How can a small protein grip a surface that mixes oily side chains with charged and polar ones? Burying the first kind is usually favorable, while the second needs suitable partners to replace the water it loses. A site on a winged helix-turn-helix domain-containing protein from unclassified Spirochaetota poses this problem for an 88-residue minibinder. All structures and binding effects here are computed predictions, not laboratory measurements.

Target sequence: MSKAAGEDRVVARIAECAETVAGALGEVGEINILRLSEYLGERSALTYQALGWLAHEGRIRYRQSESQVFVSLTEEEKRKHENDKSKRR

Starting binder: MSEEDRRRLLEAYKHVNGFYFFYYLLYANGAFEDREAVESLREARRELREVLGDDEEYRRVLREIRRELIEKFGVSDEEFDEPYRDDD

Here is the predicted structure of the unmutated complex.
């Protein structure tokens, strides 16, 4: 029981962080993956796990430039983010 | 943990391993100086490994990671194993 509950808590933390990451990418557009945790005020390890989570969902893309890796939302996800903002008045 | 959630964690594990190996090799060769980033990637990797356990899908992902990294970086089997020595 406690092992299964522990696994569910890990999943919940990653999923929650993933939504925070997606929101931040909607605001900044693109960011170096090594700077994401500082931008969010989140634990670095969690942000890396959240990036993988979003990648599986098809919500982000990576761009490698030499030793740097950048992340941004896919075009489809950008439109979803903009629609959510337009619904708020 | 659901099968969908497990697949999501396996994908996260694949990406974290890719980033960890990439920056570890740069760090070990003096081309990357941010030790905290390397340590954070190691931590992220270890946490996911502890949750995922050892089964056929997990082992398949490990083989895929190894193949991709060896091909991409042109490293030997010994060089690939170095970043995983502390992985218990």
């Amino acid at each position: 029981m406690s092992k299964a509950a522990g696994e569910d808590r890990v999943v919940a933390r990653i999923a929650e962080c993933a939504e925070t990451v997606a929101g931040a990418l909607g605001e900044v557009g693109e960011i170096n993956i090594l700077r994401l945790s500082e931008y969010l005020g989140e634990r670095s390890a969690l942000t890396y796990q959240a990036l993988g989570w979003l990648a599986h969902e098809g919500r982000i893309r990576y761009r490698q430039s030499e030793s740097q890796v950048f992340v941004s939302l896919t075009e489809e996800e950008k439109r979803k983010h903009e629609n959510d903002k337009s619904k708020r008045r | 943990m659901s099968e969908e959630d497990r697949r999501r964690l396996l994908e996260a594990y694949k990406h974290v391993n890719g980033f960890y190996f990439f920056y570890y090799l740069l760090y070990a060769n003096g081309a990357f100086e941010d030790r905290e980033a390397v340590e954070s990637l190691r931590e992220a990797r270890r946490e996911l490994r502890e949750v995922l356990g050892d089964d056929e899908e997990y082992r398949r992902v490990l083989r895929e990671i190894r193949r991709e990294l060896i091909e991409k970086f042109g490293v030997s089997d010994e060089e690939f194993d170095e970043p995983y020595r502390d992985d218990d």

Two binder helices supply most of the contacts. Every mutation is made in the binder's working design, the best version so far.

## Design 1

Q: How would D5→N + H15→D change engagement with the target?

A: Engagement is predicted to strengthen, making this the working design. Binder N5 keeps its predecessor's contact with target V11. Binder D15 gives up target A55 but gains a hydrogen bond to target Y62, and binder F19 reaches target L51. Either mutation could be responsible.

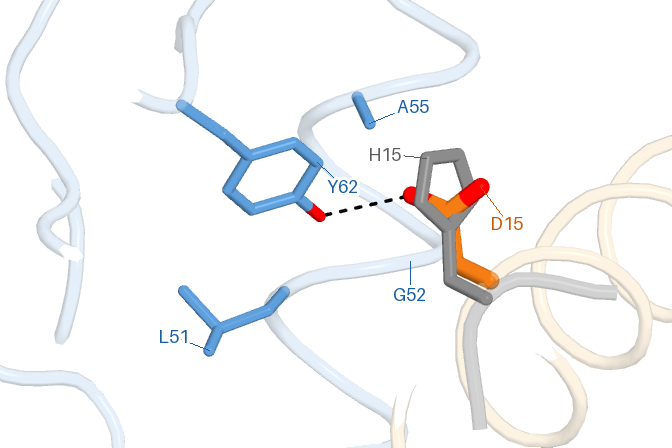
H15→D near target G52 and Y62, with the old side chain gray, the new one orange and target residues blue. Each close-up shows one of several predicted models, with close polar atoms joined by dashes; a bond that most other predictions lack is treated as absent in the text.

## Design 2

Q: Following A12→L + E47→R, how does the binder compare with the working design?

A: Its predicted binding is far worse, and no reliable complex emerges. Binder A12 lies against target G52, where leucine may not fit. Binder E47 forms a salt bridge with target R43, which arginine could repel.

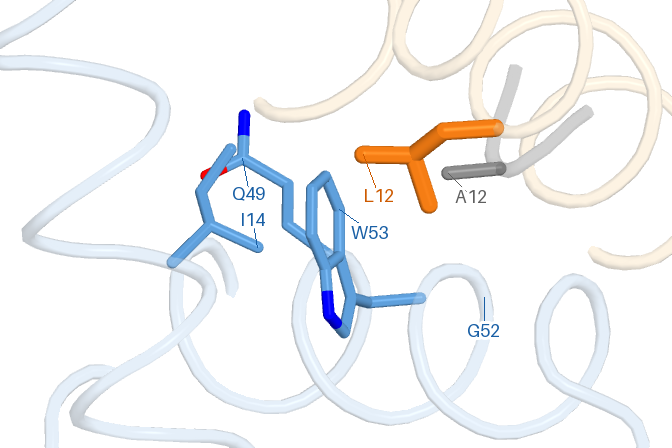
A12→L beside target G52 and W53.

## Design 3

Q: Does E43→D + E47→D compromise binding?

A: No, predicted binding roughly matches the working design, which stays. Both shorter side chains lose their salt bridges to target R43, and binder D47 only grazes target Q49, formerly a hydrogen-bond partner. Their retained negative charge may still attract the arginine from a distance.

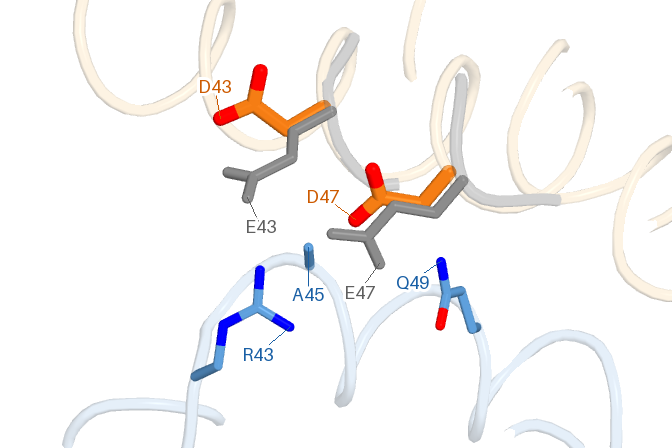
E43→D + E47→D near target R43, A45 and Q49.

## Design 4

Q: How would L9→F + E43→K affect engagement?

A: It is predicted to weaken sharply, with no dependable placement of the binder. Phenylalanine may crowd target V11 and W53, which binder L9 touches, or lysine may repel target R43, the partner of binder E43.

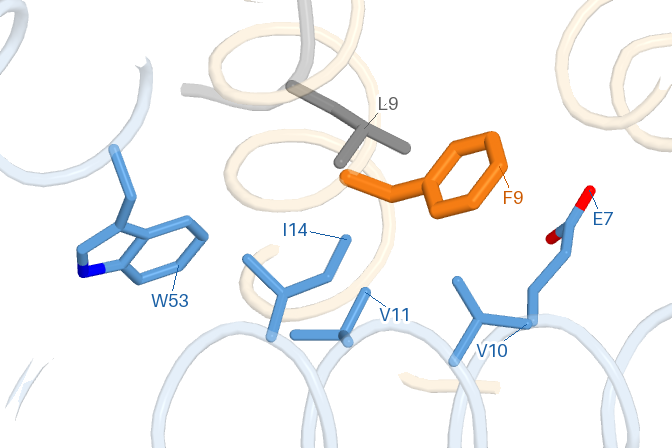
L9→F near target V11, I14 and W53.

## Design 5

Q: After D15→N + E47→Q, how does the binder compare?

A: It is expected to bind far worse. Both amides keep their hydrogen bonds, binder N15 to target Y62 and binder Q47 to target Q49. However, both salt bridges to target R43 vanish, as does one between binder R8 and target E57. Lost charge is a plausible cause.

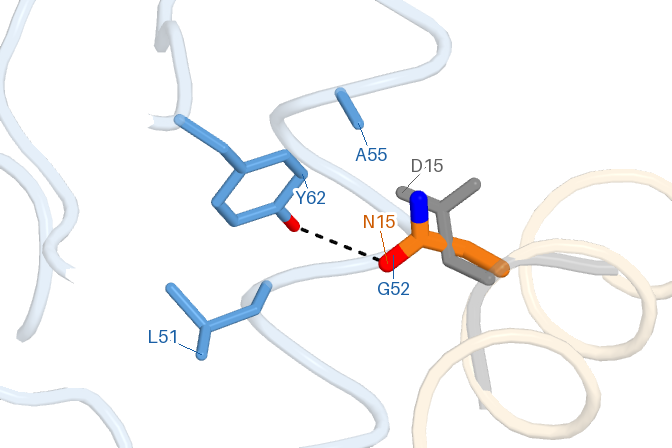
D15→N near target G52 and Y62.

## Design 6

Q: Does D15→Y compromise binding?

A: No, predicted binding is about level, and the working design keeps D15. Tyrosine trades the hydrogen bond to target Y62 for contacts with target A55 and H56, while binder R8 loses its salt bridge. That hydrogen bond therefore seems replaceable.

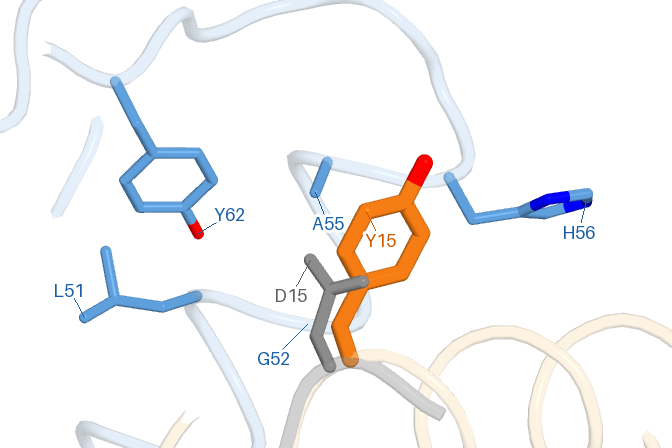
D15→Y near target A55, H56 and Y62.

## Design 7

Q: What would E11→L + L48→Q do to engagement?

A: It is predicted to weaken greatly. Binder residue 11 still touches target H56, and binder residue 48 still touches target Q49. Binder D15 loses its packing against target Y62, and binder F19 leaves target L51, but these shifts do not clearly explain so large a drop.

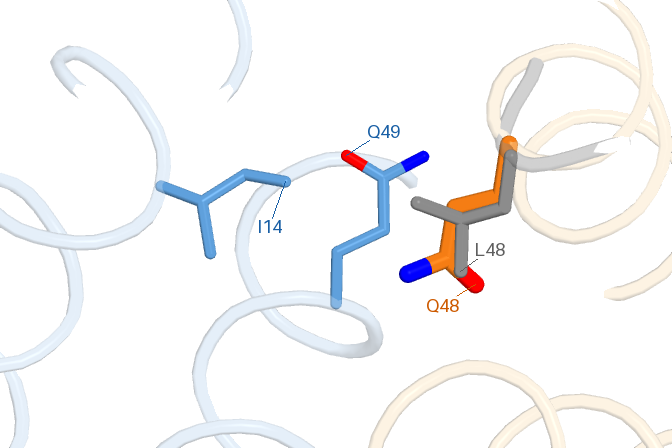
L48→Q near target I14 and Q49.

## Design 8

Q: Following R8→H + F19→L, how does the binder fare?

A: It is predicted to bind better and becomes the working design. Binder H8 exchanges arginine's salt bridge with target E57 for a hydrogen bond to the backbone of target W53, staying against target W53, H56 and E57. Binder L19 keeps target I33 and Y62 but lets go of target L51. The compact imidazole may suit its niche, though neither mutation is tested alone.

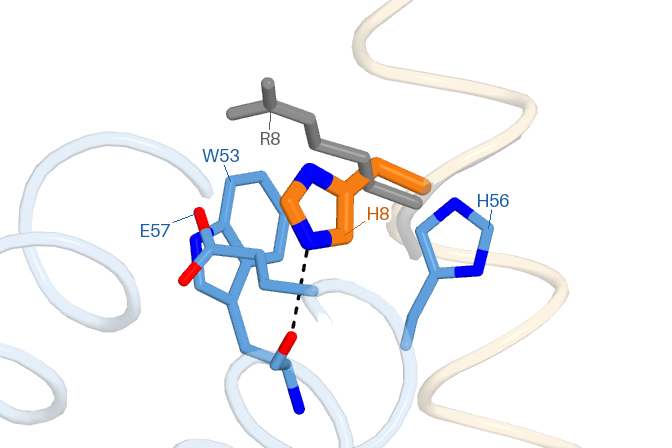
R8→H beside target W53, H56 and E57.

## Design 9

Q: Does E11→Q + F22→L compromise binding?

A: No, the prediction is about the same, and neither mutation is kept. Binder Q11 still meets target H56. Binder L22 retains target Q64 but loses the ring's contacts with target S67 and V69, suggesting that these are dispensable here.

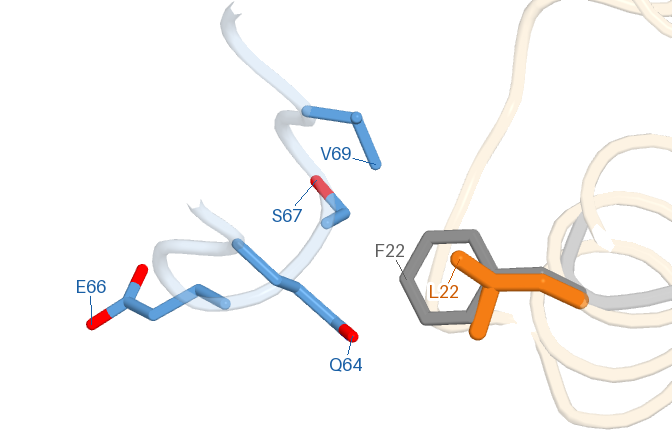
F22→L near target Q64, S67 and V69.

## Design 10

Q: How would L9→I change engagement?

A: Predicted engagement strengthens, and I9 joins the working design. Isoleucine branches closer to the backbone than leucine, yet both touch target V11 and W53, so the contacts leave the gain unexplained.

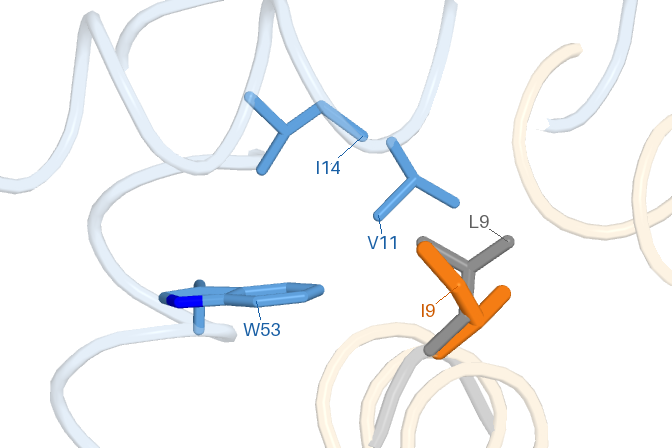
L9→I near target V11, I14 and W53.

## Design 11

Q: With E47→A, how does the binder compare with the working design?

A: Its computed binding is far worse. Alanine can form neither the salt bridge to target R43 nor the hydrogen bond to target Q49, and binder E43 loses its bridge too. Since aspartate is tolerated without these bonds in design 3, the charge itself probably matters.

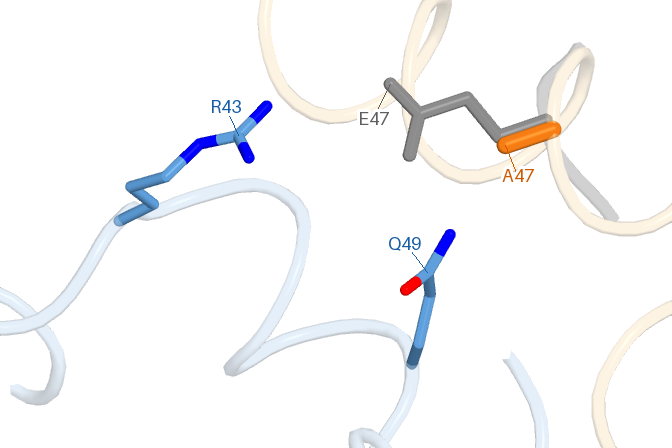
E47→A near target R43 and Q49.

## Design 12

Q: Does E47→V compromise binding?

A: Yes, severely, according to the prediction. Valine only brushes target V10 and Q49, and both salt bridges to target R43 disappear again. A little hydrophobic bulk appears to be no substitute for an acid.

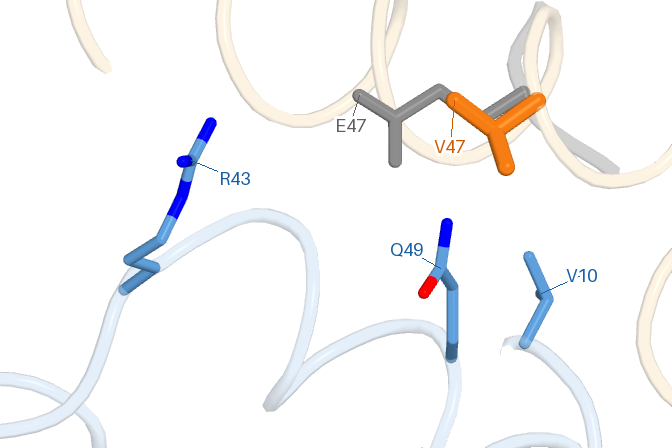
E47→V near target V10, R43 and Q49.

## Design 13

Q: How would L41→Y + V51→I alter engagement?

A: It is predicted to fall steeply, leaving no trustworthy bound structure. Binder L41 rests against target Y48, and binder V51 against target V10. Both replacements are larger, so crowding at either spot is possible.

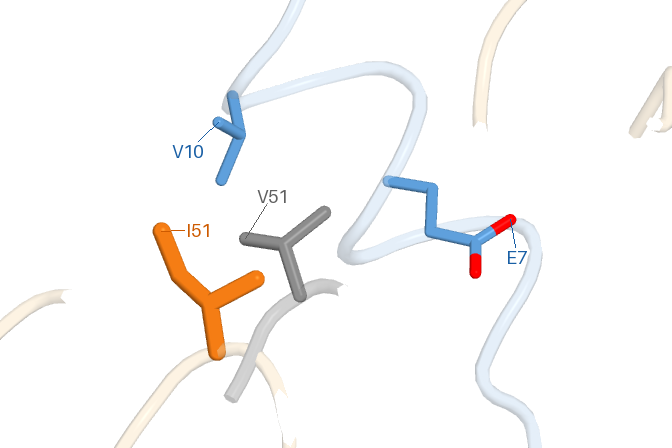
V51→I near target E7 and V10.

## Design 14

Q: Following E11→R + E47→Y, how does the binder compare?

A: It is expected to bind far worse. Binder R11 adds target A55 to its contact with target H56, but binder Y47 merely skims target R43 and Q49, and binder H8 loses its bond to the target backbone. The result fits a need for negative charge at binder position 47, although arginine may contribute.

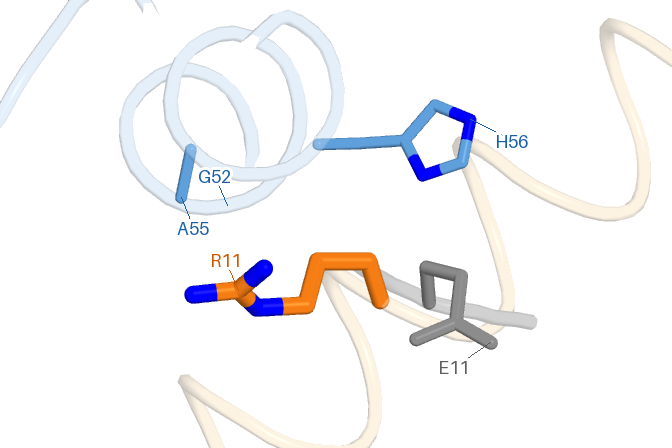
E11→R near target A55 and H56.

## Design 15

Q: Does I9→A compromise binding?

A: No, predicted binding is comparable, and the working design keeps I9. Alanine loses target V11 and hardly reaches target W53, which argues against hydrophobic bulk as the reason for isoleucine's earlier gain.

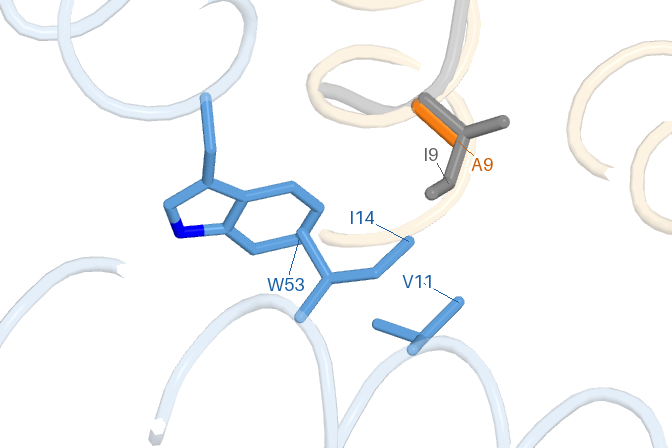
I9→A near target V11 and W53.

## Design 16

Q: How would H8→F + A12→Q change engagement?

A: It is predicted to weaken drastically, with no credible binding arrangement. Phenylalanine cannot supply binder H8's hydrogen bond to the backbone of target W53, and glutamine may crowd target G52, where binder A12 sits.

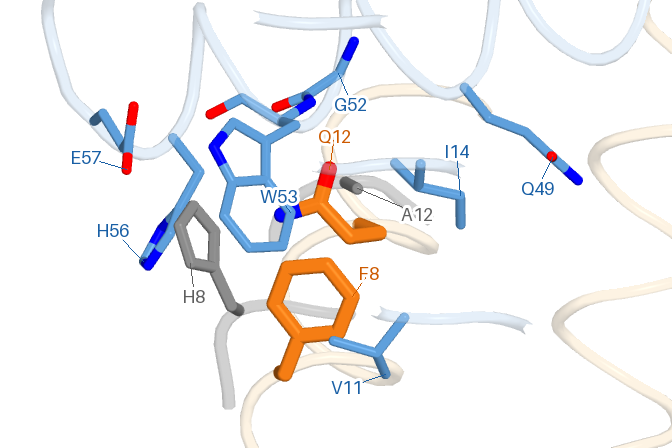
H8→F + A12→Q near target G52, W53 and H56.

## What the target wants

The best binder is design 10, carrying D5→N + R8→H + L9→I + H15→D + F19→L. Its interface is modelled with confidence, and its predicted binding is far better than the starting binder's.

Final binder: MSEENRRHILEAYKDVNGLYFFYYLLYANGAFEDREAVESLREARRELREVLGDDEEYRRVLREIRRELIEKFGVSDEEFDEPYRDDD

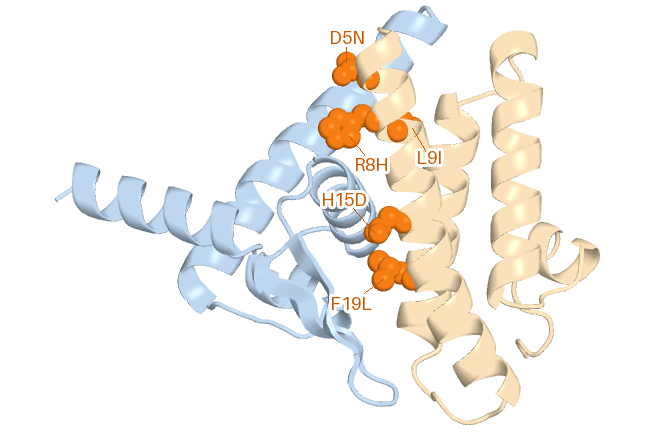
The final complex, with the target pale blue, the binder pale orange and side chains that differ from the start as orange spheres.

The predictions most clearly favor an acid at binder position 47, facing target R43 and Q49, with another at position 43 alongside. Every design lacking negative charge at 47 fares far worse.

Along the first helix, they favor binder H8 against target W53, D15 against target Y62, and L19 against target I33 and Y62, although each arrives with a second mutation. Isoleucine suits binder position 9, but alanine does about as well, as does tyrosine at 15. Binder Y23, never varied, hydrogen-bonds to the backbone of target S67 and V69.

The predictions also favor keeping binder A12 small opposite target G52, and retaining the hydrophobic binder residues L41, L48 and V51 against target Y48, Q49 and V10. This advice rests on paired mutations, so it is less certain. Avoid added bulk at binder positions 12, 41 and 51, and above all avoid losing the negative charge facing target R43.